Side-chain replacements in a minibinder for an ACT domain protein

The starting design is a 78-residue minibinder that lays its first strand alongside a strand of the target and rests its first helix against a target helix. The target is an ACT domain-containing protein from Candidatus Egerieicola.

Target sequence: MNQPQKVLVQVDVLPEVFRKVLEAKQLIATRQAKNSTDACRMVDLSRSAFYKYKDCISFYDEMQVEQTMALYFRLSDQPGVLSGVLKILSDHGANILTVTQNLPLDQVAAVTVTIRIDRKTTDLTALFDQLSEEPGVIEFRKI

Starting binder: MDPLEAFLERLRKKAREFGLDQINIKPFSSDEEFERAKKAVKVFDDKLFMEDENGKVLGEGYVYREDGELRVLFKFRN

Modelled complex:
């Protein structure tokens, strides 16, 4: 139905509990805290509050919210393989920016697809797993 | 065959007719950017439509040769 709306706010206006959640996440990400328990102790935050909110609030400087990447594929020369790859990318929310394909040589086509994704809504692990399992995808890599 | 695959196969055939082995497709979501890109190209070799099984136009591609490639400016309809 409706997706949750998101807004950008200055950290200074956040309630203290939300600032502490962000601080704990930062301490974990920079390895200043060993785990969530350690981080919560360091910022005086209950673990229940941390887990309740950790997936709801993030720093905007996570510039990887919209990320551009190039994926290189070696595809077998069979009908439907490239279009299948493009459909998988689109179904995972990737915005396709360019598609460059070399016509097949020895029954293999080299294809580069440049995409833009939203890291918060695109599960890259699931995407890459599905691409790896797609028939006709001989290999792919991020370049 | 699904409309995208049929469209891609037509592009491959066009590339082979010109003796080219590389295809570069640039899709556009903005009409303004699409029209600007079209104006930057002096001469197009073809205009191809992506159609569903009933002949409904789902998208259009303007095709030209440049730098040893078959290049395509593509836009989905609506």
């Amino acid at each position: 139905m409706n997706q949750p709306q998101k807004v950008l706010v200055q950290v200074d206006v956040l309630p203290e509990v939300f600032r502490k959640v962000l601080e704990a996440k930062q301490l974990i990400a920079t390895r200043q805290a060993k785990n969530s328990t350690d981080a919560c102790r360091m910022v005086d935050l209950s673990r229940s509050a941390f887990y309740k909110y950790k997936d709801c609030i993030s720093f905007y400087d996570e510039m990887q919210v919209e990320q551009t990447m190039a994926l290189y594929f070696r595809l077998s020369d069979q009908p439907g393989v490239l279009s299948g790859v493009l459909k998988i990318l689109s179904d995972h929310g990737a915005n396709i920016l360019t598609v460059t394909q070399n016509l097949p040589l020895d029954q293999v086509a080299a294809v580069t697809v440049t995409i833009r994704i939203d890291r918060k809504t695109t599960d890259l692990t699931a995407l890459f797993d599905q691409l790896s399992e797609e028939p006709g995808v001989i290999e792919f890599r991020k370049i | 065959m699904d409309p995208l695959e049929a469209f891609l196969e037509r592009l491959r055939k066009k590339a082979r007719e010109f003796g080219l082995d590389q295809i570069n497709i640039k899709p556009f979501s903005s009409d303004e950017e699409f029209e600007r890109a079209k104006k930057a190209v002096k001469v197009f070799d073809d205009k191809l439509f992506m159609e569903d099984e009933n002949g409904k136009v789902l998208g259009e591609g303007y095709v030209y040769r440049e730098d040893g490639e078959l290049r395509v400016l593509f836009k989905f309809r609506n």

Binder residues 21 to 27 run antiparallel to the target's Ile96–Leu103 stretch, joined to it by backbone hydrogen bonds. From the first helix, Leu4, Glu5 and Leu8 cover the target between Pro79 and Leu86, while Arg12 reaches target Gln101 and Leu103. All structures and binding outcomes here are computed, not measured. Each candidate is built on, and compared with, the baseline, meaning the best design so far.

1. Ile23Leu alters a strand residue that pairs its backbone with target Gln101 and leans on Leu103. Honestly, the mutant looks like a big step backward in predicted binding. No reliable pose emerges. Leucine is the same size but branches further out, so shape or strand preference probably matters here.

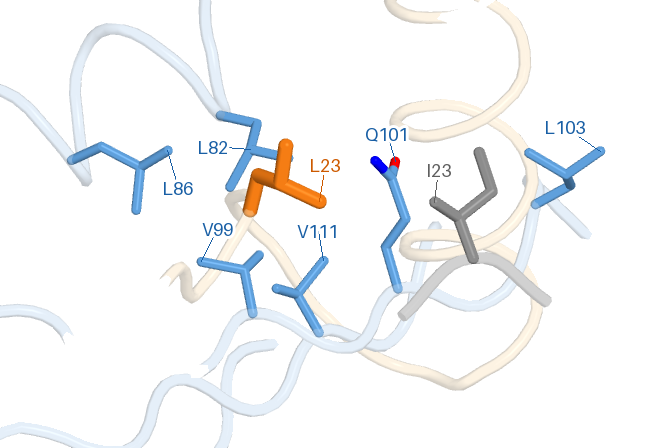
Ile23Leu overlaid on the baseline pose near target Val99, Gln101 and Leu103, with the old side chain gray, the new one orange and target residues blue. Throughout, dashed lines are the polar contacts of just the one model drawn; the text follows the consensus of the predictions, so the two can differ.

2. Glu5Val replaces a helix residue that touches target Pro79 and Gly80 and hydrogen-bonds to Ser83 and the Gly80 backbone. Introduce it and what you get is a steep decline in predicted binding. The complex cannot be modelled with confidence. Valine offers no side-chain hydrogen bonds, and its beta-branching may sit badly in this helix.

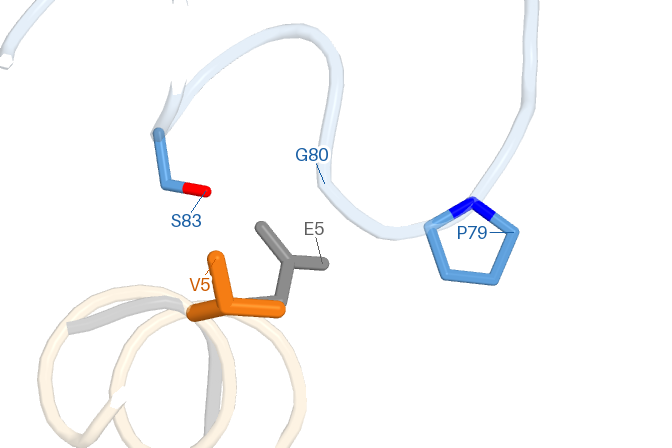
Ile-free view of Glu5Val overlaid on the baseline pose, with target Pro79, Gly80 and Ser83.

3. The change is Lys26Arg, at a strand position that only grazes target Leu97 and Thr98. The binder's modelled hold becomes far looser, with no dependable pose. The charge is conserved and the old contact is slight, so the contacts leave this unexplained.

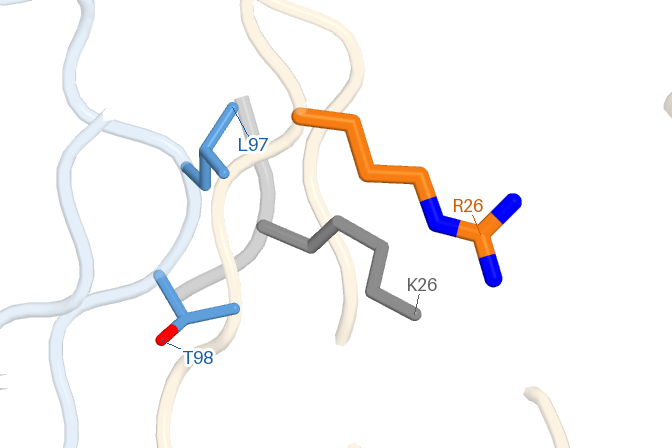
Lys26Arg beside target Leu97 and Thr98.

4. As for Asn24Thr, where the strand's asparagine hydrogen-bonds to target Thr100, the binder is predicted to end up binding better. This becomes the baseline. Threonine keeps the bond to Thr100, so the gain plausibly comes from its stronger preference for an extended backbone.

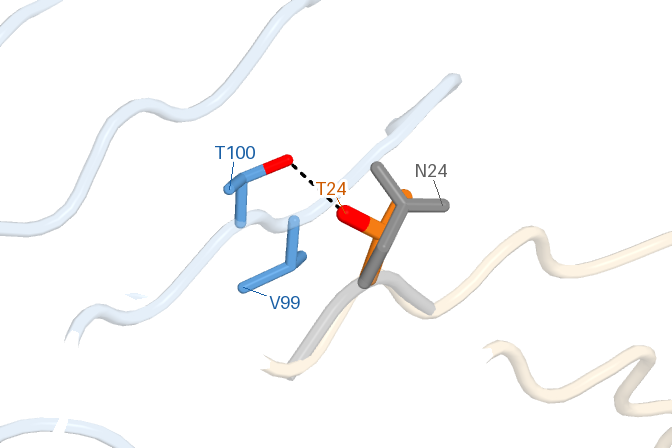
Asn24Thr with target Val99 and Thr100.

5. Ile25Thr changes the next strand residue, whose backbone pairs with target Val99. The computed call is better, and it too is carried forward. The backbone bond persists, and the binder's Lys26 now settles against target Thr98. A smaller side chain that is still beta-branched may let the strands lie closer.

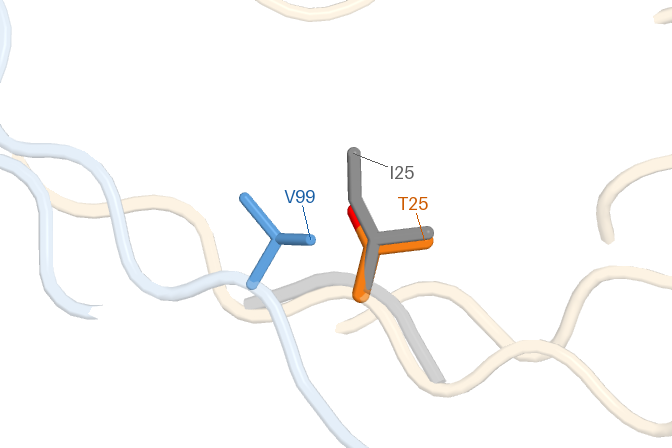
Ile25Thr opposite target Val99.

6. Glu5Ile returns to the glutamate that covers target Pro79 and Gly80 and bonds to the Gly80 backbone. Set against the baseline, its predicted binding is greatly inferior. Isoleucine touches both residues but cannot make the bond, and binder Leu8 leaves target Ser83. A new salt bridge from Arg12 to target Asp77 does not compensate. As with valine, beta-branching may disturb how the helix seats.

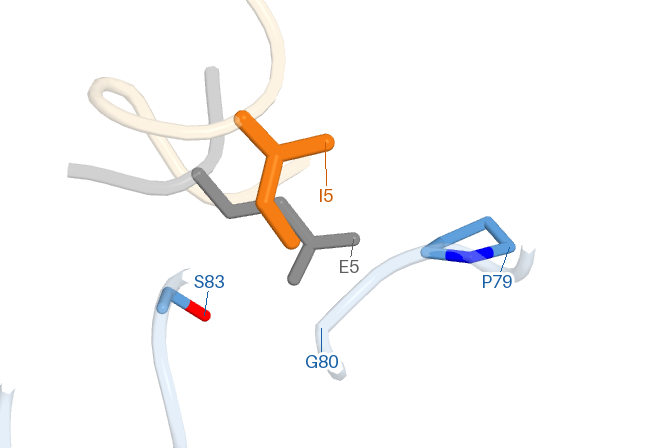
Glu5Ile with target Pro79, Gly80 and Ser83.

7. Phe34Lys lies in the binder's second helix, where the phenylalanine has no lasting target contact. Frankly, the prediction looks like a major step backward, and no trustworthy pose is found. The interface offers no explanation, though a charge replacing an aromatic ring could unsettle the binder's own fold.

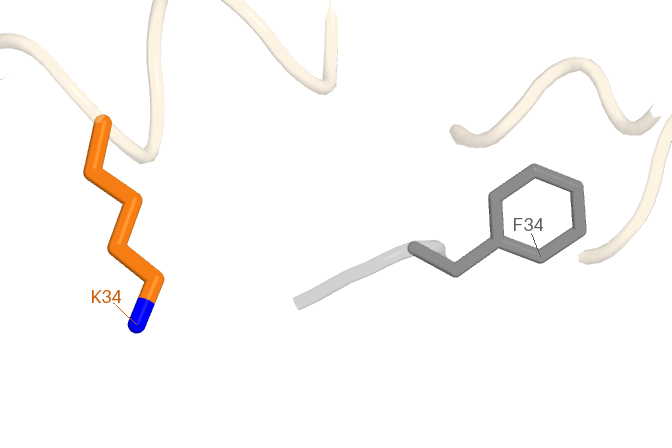
Phe34Lys overlaid on the baseline pose, with no target residue near enough to draw.

8. Leu4Gly/Arg12Tyr changes two residues in the first helix: the leucine lies against target Ser83 and Leu86, and the arginine bonds to Gln101 and touches Leu103. Introduce the pair and you get a sharp drop in predicted binding. Gly4 makes no stable contact, while Tyr12 keeps both of arginine's and adds Pro104. Binder Glu5, Leu8 and Ile23 lose packing with target Gly80, Ser83 and Gln101, respectively. The helix seems less well seated, but this candidate cannot apportion the blame.

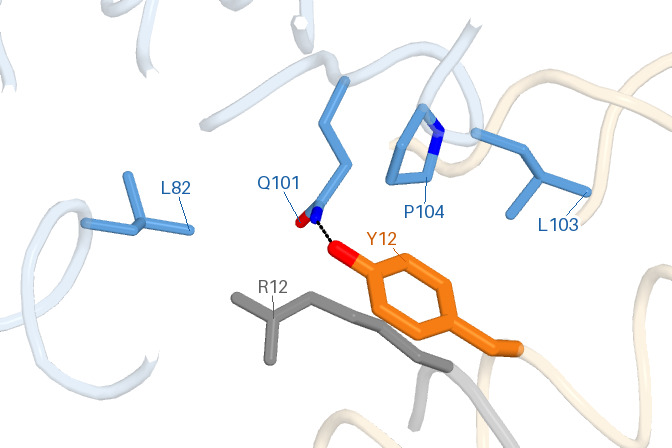
Arg12Tyr with target Leu82, Gln101, Leu103 and Pro104.

9. The change is Glu9Gln, at a first-helix position with no persistent target contact. The predicted hold is much looser, and the model finds no convincing arrangement. The contacts do not say why. The charge might help stabilize the binder's helix.

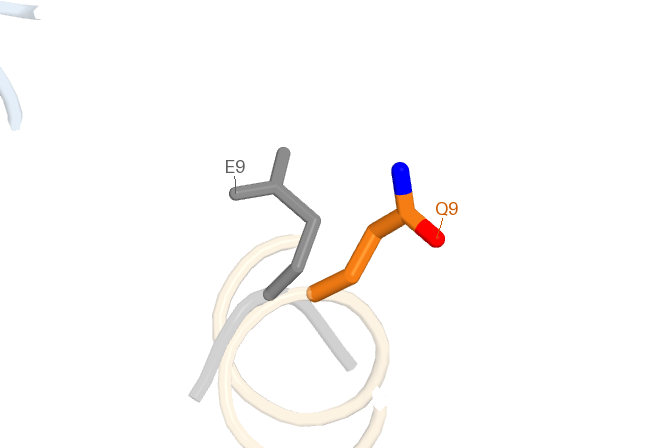
Glu9Gln overlaid on the baseline pose, with no target residue within drawing range.

10. As for Arg12Tyr alone, replacing the arginine that meets target Gln101 and Leu103, the binder ends up binding far worse in the model. Tyrosine lies against Leu103 and Pro104 without the Gln101 bond. Since the double replacement kept that bond and also fared badly, arginine's charge or flexible reach is the likelier missing ingredient.

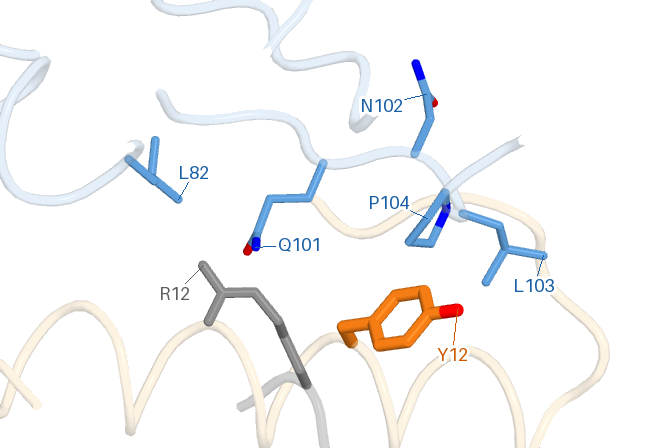
Arg12Tyr with target Gln101, Asn102, Leu103 and Pro104.

11. Lys26His/Pro27Val alters the end of the strand, where the lysine rests on target Thr98 and the proline on Ile96 and Leu97. The predicted call is better, and the pair joins the baseline. Both positions keep their packing, and Val27 adds a backbone hydrogen bond with Leu97. Valine has the amide hydrogen that proline lacks, so longer strand pairing is an attractive explanation, although neither replacement is tested alone.

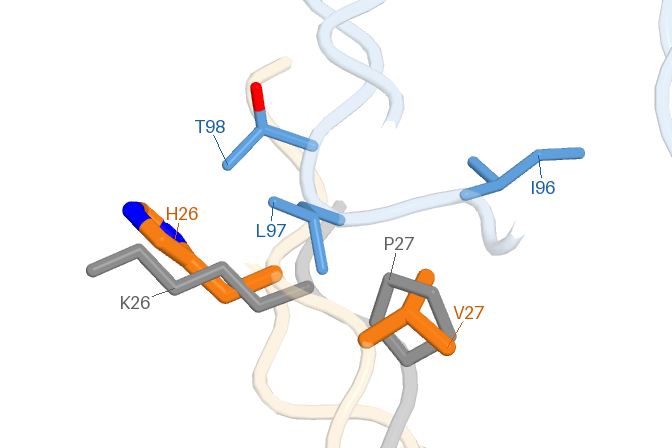
Lys26His/Pro27Val with target Ile96, Leu97 and Thr98.

12. Asp2Thr/Glu5Ala replaces a loop aspartate now salt-bridged to target Lys87, along with the glutamate that engages Pro79, Gly80 and Ser83. Its predicted binding is practically indistinguishable from that of the baseline, which stays. Thr2 makes a backbone hydrogen bond with target Ser83, and Ala5 nestles against Leu82 and Ser83. Binder Met1 picks up Ser83 as Leu4 and Leu8 leave it, and Leu8 reaches target Val99 and Gln101. The helix apparently finds another seat, so glutamate is dispensable in this combination, perhaps because alanine is small and helix-friendly.

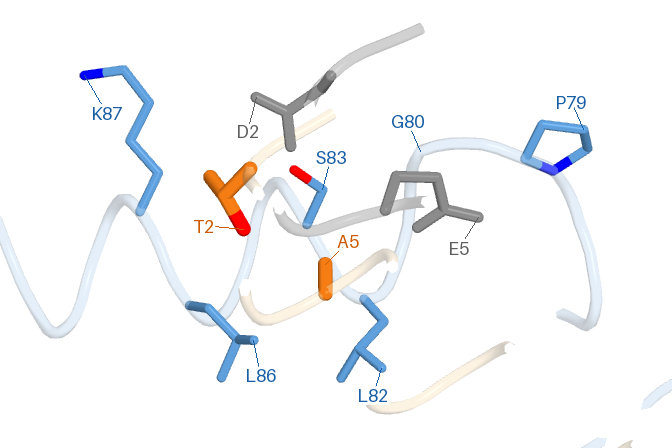
Asp2Thr/Glu5Ala with target Pro79, Gly80, Leu82, Ser83, Leu86 and Lys87.

13. Asp21His sits in the loop before the strand, where aspartate touches target Leu103 and pairs with its backbone. Honestly, this one looks like a wash in the prediction and is not kept. The backbone bond survives, which probably explains the tolerance. The side-chain packing and the salt bridge from binder Asp2 to target Lys87 disappear at little apparent cost.

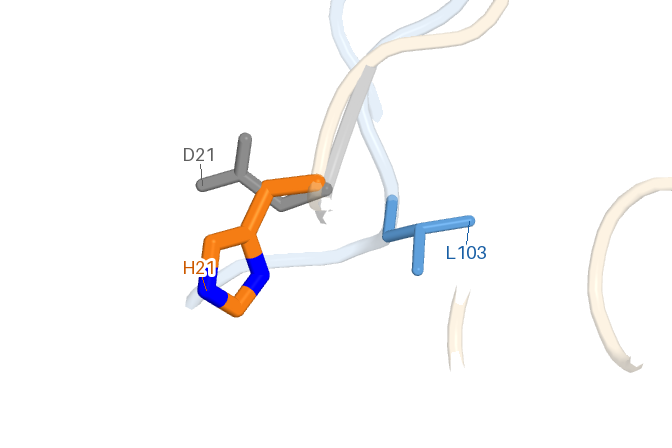
Asp21His beside target Leu103.

14. Ile23Ala trims the isoleucine that now both pairs with and lies against target Gln101. What you get is a large decline in predicted binding. The backbone bond remains, and binder Leu8 and Arg12 close in on Gln101 while Thr24 meets target Thr100. However, Asp2, Leu4 and Glu5 lose contacts with target Lys87, Ser83 and Gly80, respectively. Taken with the leucine result, this suggests isoleucine's particular shape braces the helix and strand together.

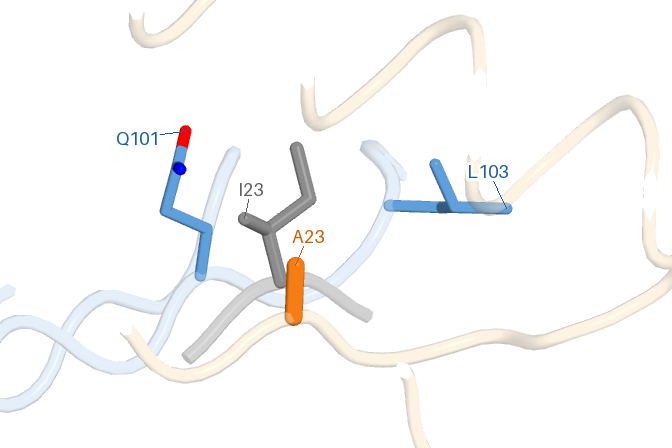
Ile23Ala with target Gln101 and Leu103.

15. The change is Thr25Arg, at the backbone partner of target Val99. The computed hold is far looser. The pairing remains, but binder Asp2 loses target Lys87, and Arg12 loses its bond to Gln101. A long, charged side chain probably crowds this hydrophobic spot, where compact threonine fits.

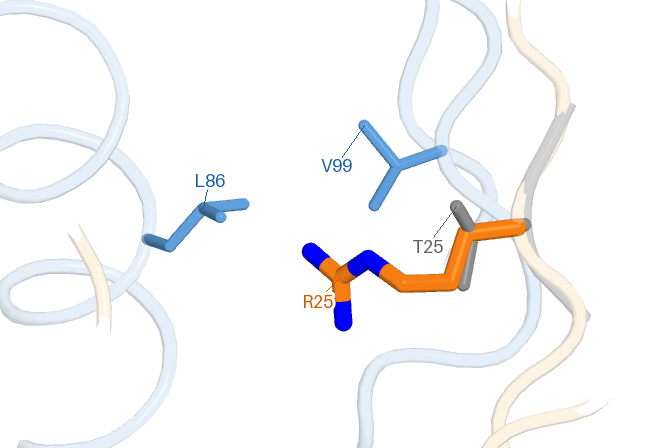
Thr25Arg with target Leu86 and Val99.

16. As for Leu4Phe, which enlarges the helix residue touching target Ser83 and Leu86, the binder is expected to bind worse. Phenylalanine keeps only Leu86, and binder Asp2 parts from target Lys87. The rigid ring may be too bulky to let this end of the helix lie flat.

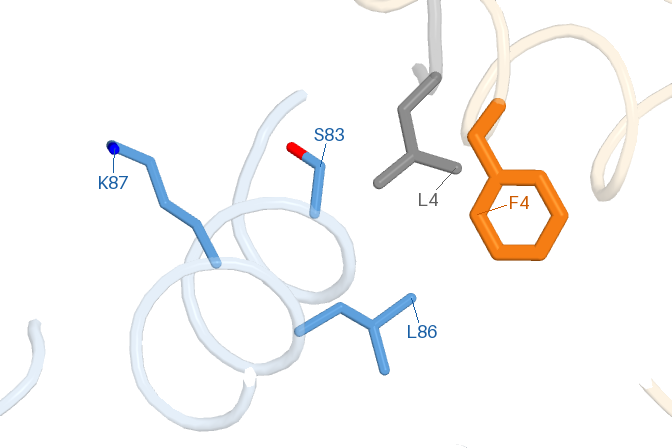
Leu4Phe with target Ser83, Leu86 and Lys87.

The best design overall is candidate 11, carrying Asn24Thr/Ile25Thr/Lys26His/Pro27Val. It has a confidently modelled interface and is predicted to bind far better than the start.

Final binder: MDPLEAFLERLRKKAREFGLDQITTHVFSSDEEFERAKKAVKVFDDKLFMEDENGKVLGEGYVYREDGELRVLFKFRN

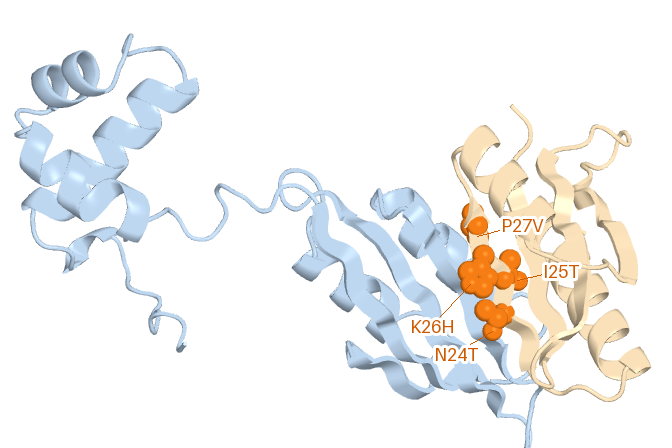
The whole final complex, with the target pale blue, the binder pale orange and the side chains that differ from the start as orange spheres.

Above all, the predictions favor a well-formed binder strand, with backbone bonds from positions 21, 23, 25 and 27 to target Leu103, Gln101, Val99 and Leu97. Beta-branched side chains suit it: isoleucine at 23, threonine at 24 and 25, and valine at 27 alongside histidine at 26. Position 21 accepts aspartate or histidine. On the binder's helix, they favor leucine at 4 against target Ser83 and Leu86, glutamate at 5 by Gly80, and arginine at 12 reaching Gln101 and Leu103. Leu8, never varied, covers target Leu82 and Ser83, and alanine at 5 is tolerated together with Thr2.

The predictions argue against beta-branching at 5, aromatic rings at 4 or 12, leucine or alanine at 23, and arginine at 25 or 26. They also favor keeping the binder's Glu9 and Phe34, although neither makes lasting contact with the target.